Client: How does a small protein grip a surface that mixes exposed strand backbone, greasy patches and charged loops? My target is a DUF6314 domain-containing protein from a Solirubrobacterales bacterium, and the binder has 83 residues.

Target: MTVDPVTYFPGKWTFERKIRDRLAMVDGKAHGTATFTIEGGGLRWLESARLEIGEADTRASRELWIRPDPSVSSGWRVHFDDGRPFHPLELGDGEPEVTHPCRDDLYEGSIAIDGENLFRTSWTVRGPRKDQSIETTYRRISESGSPGLYLTDSRKEI

Starting binder: NDLNDDDIFEVVLRNKGQGLIVTGRLNRKELKALLTLFLGRAPLPYDPLEEVRAKVDKMKKGKLYRFDFPDPDDVTIEIYKEE

In silico complex, binder last:
Amino acid sequence: MTVDPVTYFPGKWTFERKIRDRLAMVDGKAHGTATFTIEGGGLRWLESARLEIGEADTRASRELWIRPDPSVSSGWRVHFDDGRPFHPLELGDGEPEVTHPCRDDLYEGSIAIDGENLFRTSWTVRGPRKDQSIETTYRRISESGSPGLYLTDSRKEI
Amino acid sequence: NDLNDDDIFEVVLRNKGQGLIVTGRLNRKELKALLTLFLGRAPLPYDPLEEVRAKVDKMKKGKLYRFDFPDPDDVTIEIYKEE
Repeated sequence: MTVDPVTYFPGKWTFERKIRDRLAMVDGKAHGTATFTIEGGGLRWLESARLEIGEADTRASRELWIRPDPSVSSGWRVHFDDGRPFHPLELGDGEPEVTHPCRDDLYEGSIAIDGENLFRTSWTVRGPRKDQSIETTYRRISESGSPGLYLTDSRKEI
Repeated sequence: NDLNDDDIFEVVLRNKGQGLIVTGRLNRKELKALLTLFLGRAPLPYDPLEEVRAKVDKMKKGKLYRFDFPDPDDVTIEIYKEE
């Protein structure tokens, strides 16, 4: 893994998400925006989406955090909003490992970086009554490449 | 016995532990699909999906129904069947 999360992720991204439930044979799609903000040595990861279920008007929001974690080979871990650990942040083509079977379920995921302006996530959950996959493609919003390094550091120019 | 596919439901689904909120206004089929997709990835005991889905067909118009699954993520589901 060669990507530093606090250099790569900050800014705004659009995303498209596909959710497939293989037991119930139900598919869902979503699209929206994600914003990563540097806070407290890590990243706040906010998502806002519309769910495309039939003709319904359905919205979703989610908050995650990426925090330093020296016990993970990448040095970073994704956390839920309530502070509980979620999964190691493994970037690149490696196989991610979710270390928390929850009851009888297994969560597995990956994050793949594809250049400066695109990354993908892939998640599965499997258990006695669960078989779901979630695939998301994130694309950087083009205007975000300039402002953070230039506009916010006028007083910190050493 | 015959259920009206045009019935409309307003929902708020929260997984507080994961910071996830889903809201919508849906017909019966759409609501059942949403519940499947939302609950199918939540770390809950395996029967909450069936409990909520089974109740949808028994809901009365003008009533708000609430389901609470506190362990481990503090999941709440509120469904209002429109008049």

Consultant: It has to replace the water on polar groups while covering nonpolar ones. This binder starts with its second strand paired to target D57, R59, S61 and E63, and its first helix against target I53. All structures and binding effects here are computed predictions, not measurements. Substitutions are always in the binder, and the residues they touch are the target's. Each mutant is compared with the parent sequence, the best so far.

Client: Loop residue P72 grazes C102 and R103. What's the predicted effect of P72V on binding?

Consultant: Positive, so it becomes the parent sequence. Valine makes no lasting contact, but the binder shifts, bringing its K16 against target R84 and its Q18 into a backbone hydrogen bond with target R62. Removing proline's constraint may let the loop settle differently.

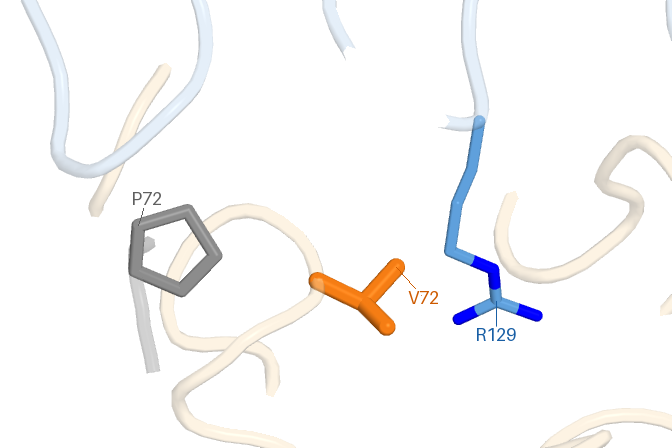
P72V near target R129, with the old binder overlaid on the new pose, the old side chain gray, the new orange and target residues blue. Only one of the repeated predictions is pictured each time, with dashes for its possible hydrogen bonds; the text counts only contacts that most of the models share.

Client: Loop G17 brushes F80, while strand residues L20 and V22 rest on R62 and A60, and T23 pairs with R59. Is the G17M, L20V, V22I, T23S mutant a better binder?

Consultant: No, they're predicted to be on par. Methionine reaches C102 and isoleucine adds L51. Serine keeps the pairing, which uses only backbone atoms. The parent sequence stays.

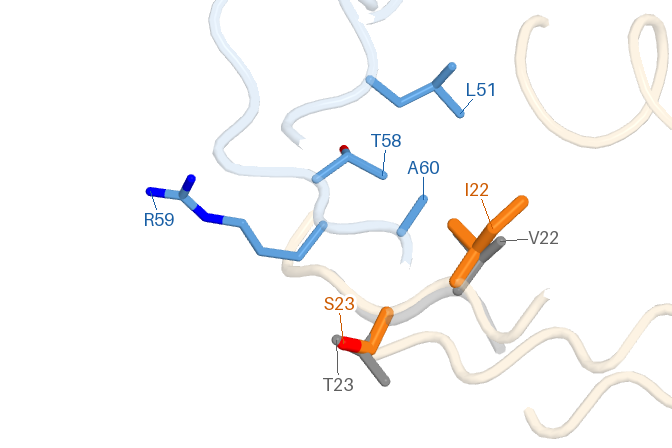
V22I and T23S beside target L51, T58, R59 and A60.

Client: Q18 has that bond to R62, helix residue L34 lies on I53, loop D47 has no steady partner, and loop D73 bonds to Y107 and K130. Is Q18W, L34Y, D47W, D73Q a downgrade?

Consultant: Yes, a large predicted downgrade. W18 covers R62, F80 and F86, and Y34 adds L51, but the pose moves and the K130 salt bridge goes. The added bulk may not fit the parent's arrangement.

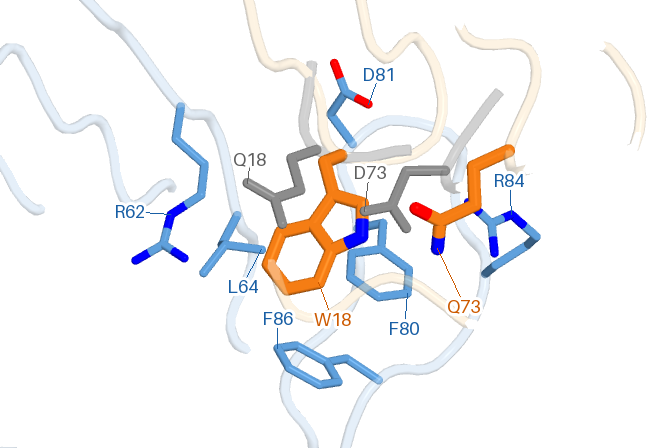
Q18W and D73Q near target R62, F80, R84 and F86, with the old binder overlaid.

Client: In the loops, K16 leans on R84, Q18 bonds to R62, G40 skims A24 and V72 is free. Does K16Y, Q18I, G40L, V72D enhance affinity?

Consultant: No, predicted affinity is greatly diminished. L40 finds I134, but the binder shifts, Y16 loses R84 and I18 loses its bond. Those polar anchors may matter more than the new greasy contact.

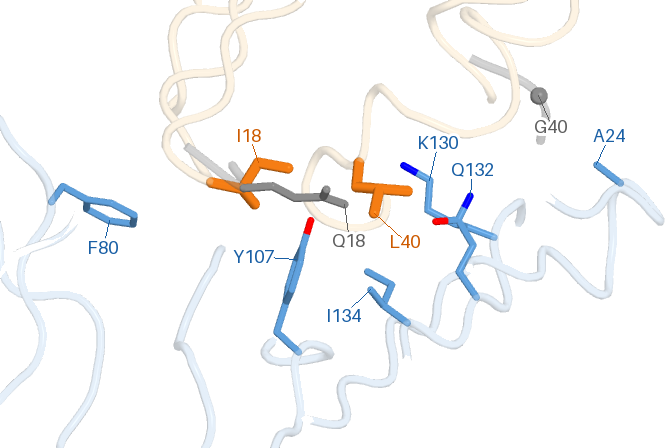
Q18I and G40L among target A24, F80, Y107 and I134.

Client: L20 rests on R62, loop P70 has no partner, and D73 holds Y107 and K130. Is L20R, P70A, D73P enhancing, neutral or detrimental?

Consultant: Detrimental, in the prediction. R20 puts a positive charge beside R62, P73 holds nothing, and the pose changes. Repulsion is plausible, though no substitution is isolated.

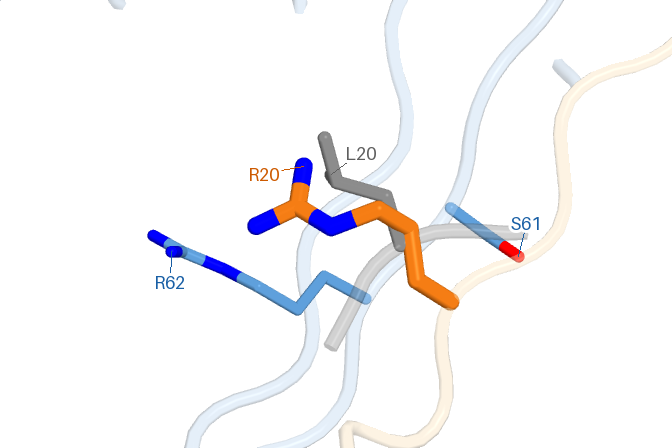
L20R beside target S61 and R62.

Client: In the strand, G19 lightly touches S61 through E63, and I21 pairs with S61. Loop R41 lies on R129, and D73 holds its two partners. Tell me what G19D, I21A, R41I, D73N does to affinity.

Consultant: It lowers predicted affinity. The binder moves, A21 loses the pairing, I41 swings to I19 and N73 bonds to R84. Disturbing the strand pairing is one likely cost.

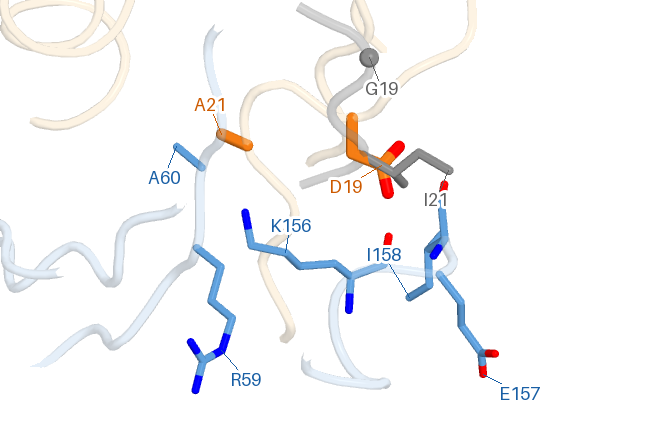
G19D and I21A near target R59 and A60, with the old binder overlaid.

Client: Again G19 sits lightly by the target strand, while loop residues R41 and L44 both lie on R129. What's the effect of G19T, R41Y, L44W?

Consultant: Negative, as modelled. T19 bonds to D81, Y41 moves to R17 and I19, and W44 leaves R129. Both mutants replacing G19 shift the pose, so room may be tight there, but both also replace R41.

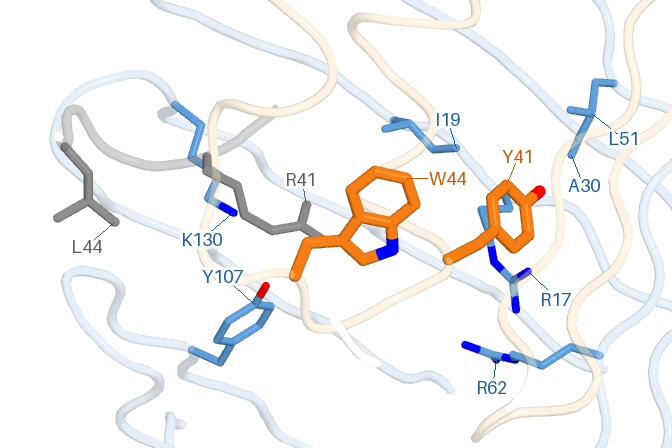
R41Y and L44W among target R17, I19, Y107 and K130, with the old binder overlaid.

Client: Helix residue E30 touches I53 and A56 and hydrogen-bonds to the backbone of E55 and A56. Is E30L a better binder?

Consultant: No, they're computed to be on par. Leucine keeps the packing without the bonds, suggesting that those bonds add little net benefit.

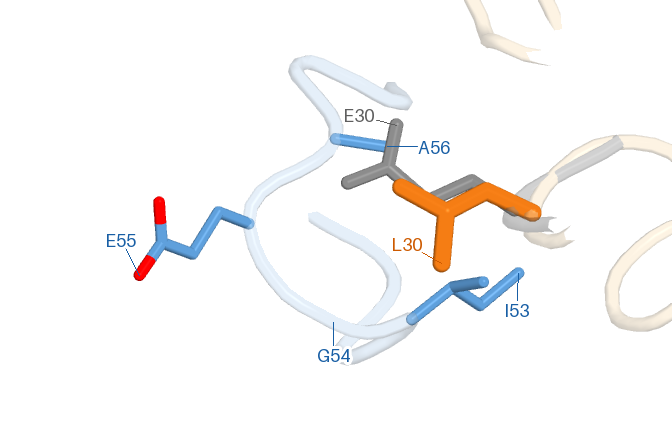
E30L against target I53, G54, E55 and A56.

Client: R41 lies on R129, near the positive K130. Should R41K count as a downgrade?

Consultant: No, essentially a lateral move in the prediction. Lysine keeps the charge and settles on A24, so arginine itself seems dispensable in this parent sequence.

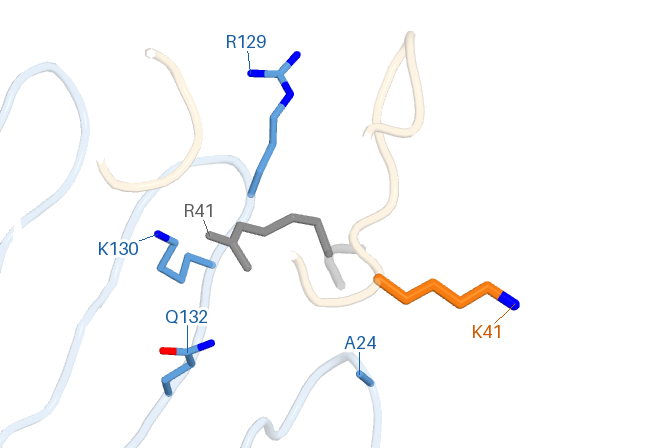
R41K near target A24, R129, K130 and Q132.

Client: L20 rests on R62, strand residue R25 grazes A56 and D57, E30 bonds to the E55 and A56 backbone, and helix residue A33 brushes I53. Does L20F, R25K, E30D, A33S enhance affinity?

Consultant: No, predicted affinity is comparable. Each keeps much the same partners, and even the shorter D30 reaches the backbone. These positions appear tolerant, and the parent sequence stays.

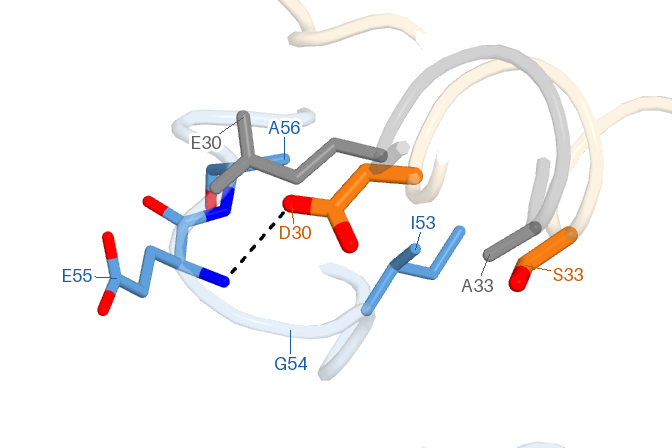
E30D and A33S beside target I53, G54, E55 and A56.

Client: K16 leans on R84 and E30 bonds as before. In the helix, T36 skims V26, and L37 skims I19 and V26 through G28. How would you classify K16R, E30Q, T36S, L37H?

Consultant: Enhancing, by prediction, and it is the new parent sequence. R16 adds a salt bridge to D82, Q30 keeps the E55 backbone bond, and H37 bonds to D21 while touching I53. Arginine's reach and histidine's polar ring may suit these acidic neighbours.

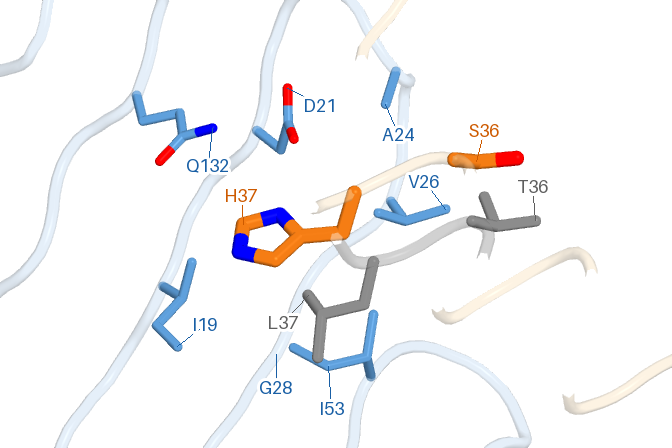
L37H and T36S among target D21, A24, V26 and I53.

Client: So R16 holds D82 and H37 holds D21, while K55 in the binder's second helix has no partner. What does R16K, H37L, K55E do to affinity?

Consultant: Lowers it, in the model. The bonds to both aspartates vanish, and E55 on the binder touches nothing. That supports a role for R16 or H37, without separating them or excluding a charge effect from K55E.

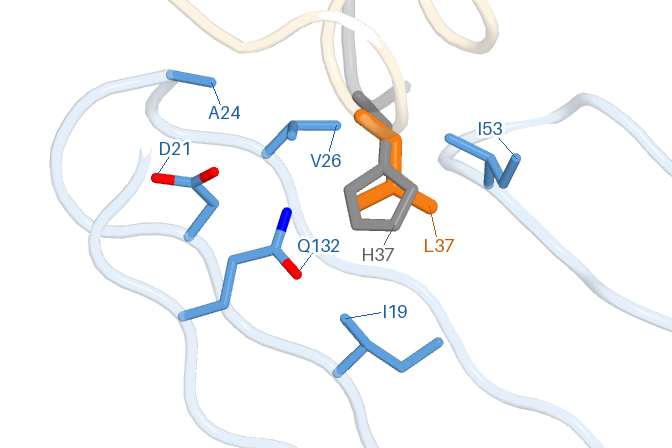
H37L among target D21, V26, I53 and Q132.

Client: D73 bonds to Y107 and K130, close to the negative D105. What's the effect of D73G?

Consultant: Neutral, as predicted. Glycine gives up both bonds but also the like-charge encounter, and these may cancel. So losing the salt bridge probably doesn't explain the earlier declines by itself. The parent sequence stays.

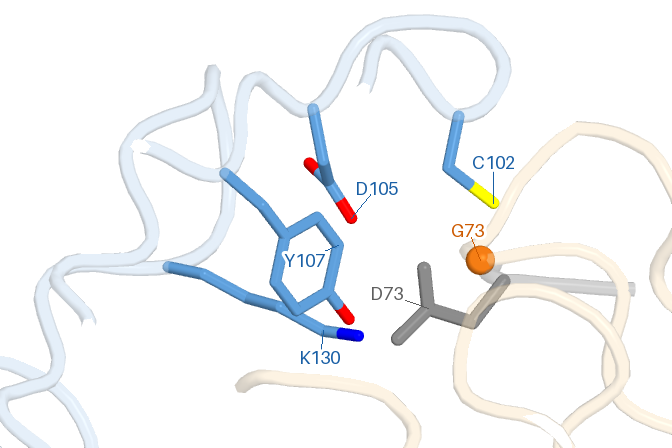
D73G near target C102, D105, Y107 and K130.

Client: G17 lightly touches F80, F86, H100, C102 and Y107, loop P43 grazes R129, and D73 is as before. Is G17A, P43V, D73G a better binder?

Consultant: Yes, it's predicted to be better and becomes the parent sequence. A17 nestles against C102 and Y107 with a backbone bond to H100, and V43 covers P128 and R129. Binder H37 trades D21 for Q132. Since D73G alone is neutral, the gain probably involves one or both small nonpolar side chains.

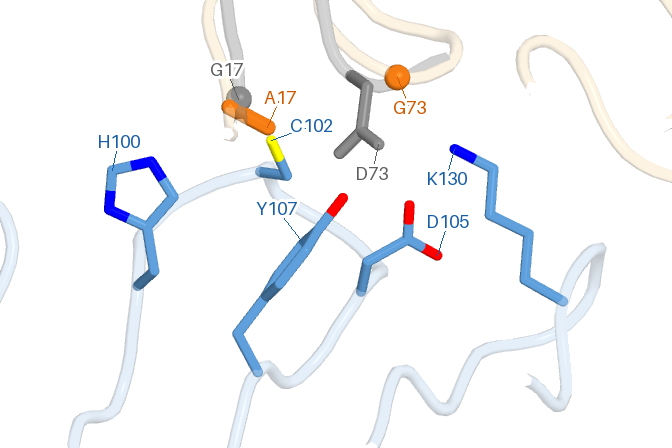
G17A and D73G near target H100, C102, Y107 and K130.

Client: I21 pairs with S61, strand residue L26 covers A56 and T58, and helix residue K29 forms a salt bridge with E55. Is I21R, L26K, K29E a downgrade?

Consultant: Yes, a steep one by prediction. R21 keeps the pairing, but K26 leaves A56 and E29 loses the bridge. Charging two nonpolar positions and reversing a complementary charge could each contribute.

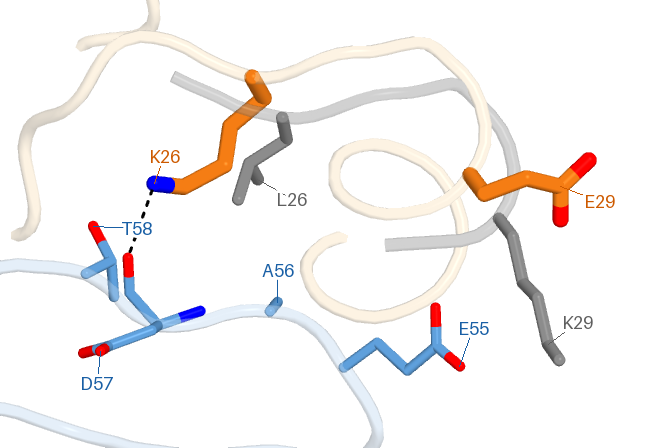
L26K and K29E beside target E55, A56, D57 and T58.

Client: A17 sits on C102 and Y107, Q30 on E55 and A56, and loop A42 just reaches R129. Does A17Q, Q30Y, A42Q enhance affinity?

Consultant: No, it's predicted to be sharply diminished. All three make hydrogen bonds, to C102 and Y107, E55, and R129 respectively. Yet binder K29, H37 and F38 lose their bonds to target E55, Q132 and K130. The larger side chains may unsettle their neighbours.

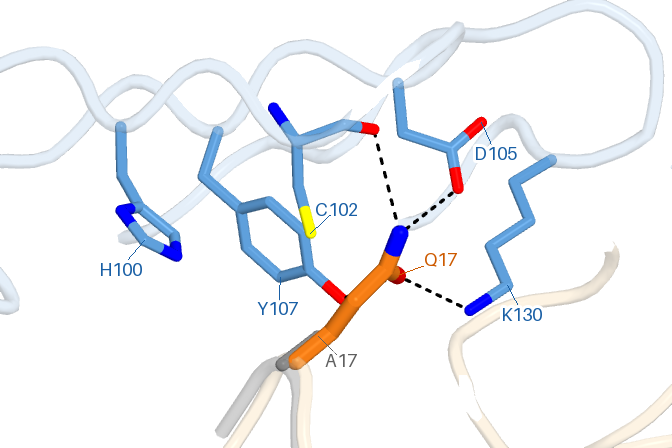
A17Q among target H100, C102, D105 and Y107.

Client: L26 covers A56 and T58, and V43 covers P128 and R129. In the helix, S36 brushes D21 and A24, and L39 brushes R129 and K130. How would you classify L26T, S36V, L39F, V43I?

Consultant: Strongly detrimental, in the prediction. V36 gains packing on A24, but T26 loses its contacts and I43 loses P128. Both mutants replacing L26 fall far, which suggests that its nonpolar cover matters, though neither isolates it.

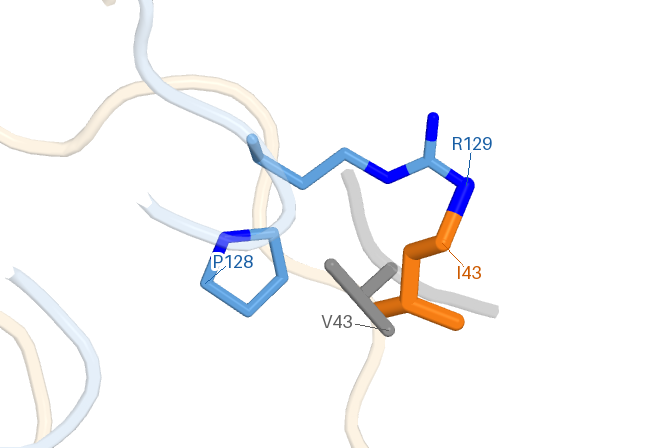
V43I beside target P128 and R129.

Client: Q18 has its backbone bond to R62 and now rests on Y107. Tell me what Q18S does to affinity.

Consultant: It leaves predicted affinity about unchanged. Serine drops Y107 but keeps the R62 bond, so that bond may count for more than side-chain length.

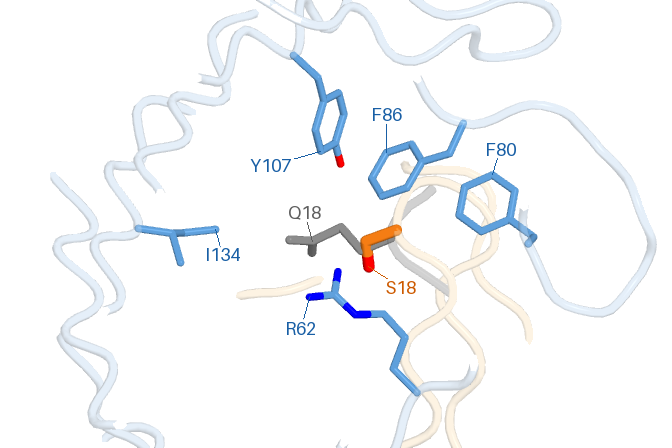
Q18S near target R62, F80, F86 and Y107.

Client: Which design comes out best overall?

Consultant: The one carrying K16R, G17A, E30Q, T36S, L37H, P43V, P72V and D73G. It is predicted to bind far better than the start, with a confidently modelled interface.

Final binder: NDLNDDDIFEVVLRNRAQGLIVTGRLNRKQLKALLSHFLGRAVLPYDPLEEVRAKVDKMKKGKLYRFDFPDVGDVTIEIYKEE

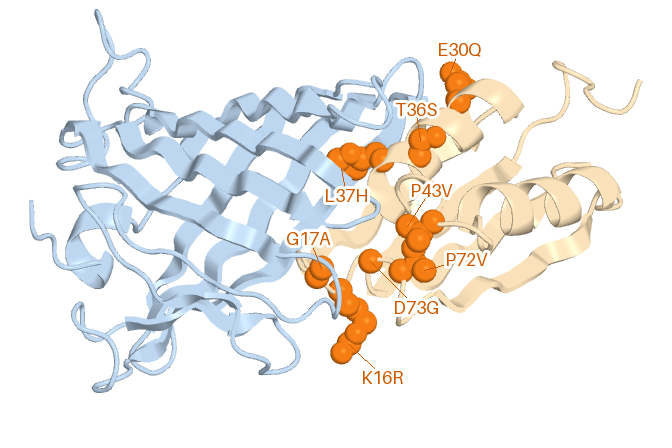
The final complex, with the target pale blue, the binder pale orange and side chains that differ from the start as orange spheres.

Client: What does this target want from a binder?

Consultant: The predictions favor a strand whose positions 21 and 23 pair with target S61 and R59, backed by nonpolar side chains at binder 22, 26 and 34 over target L51, I53, A56 and T58. Around that core, they favor arginine at 16 for target D82, lysine at 29 for target E55, and histidine at 37 near target I53 and Q132. Alanine at 17 suits target C102 and Y107, and valine at 43 suits target P128 and R129. Valine also outdoes proline at 72, while 18, 30, 41 and 73 each tolerate at least one alternative.

They disfavor replacing binder G19 or L26, a positive charge at 20 facing target R62, a negative one at 29, and several bulky additions at once. Most of these lessons come from combined substitutions, so individual contributions remain inferences.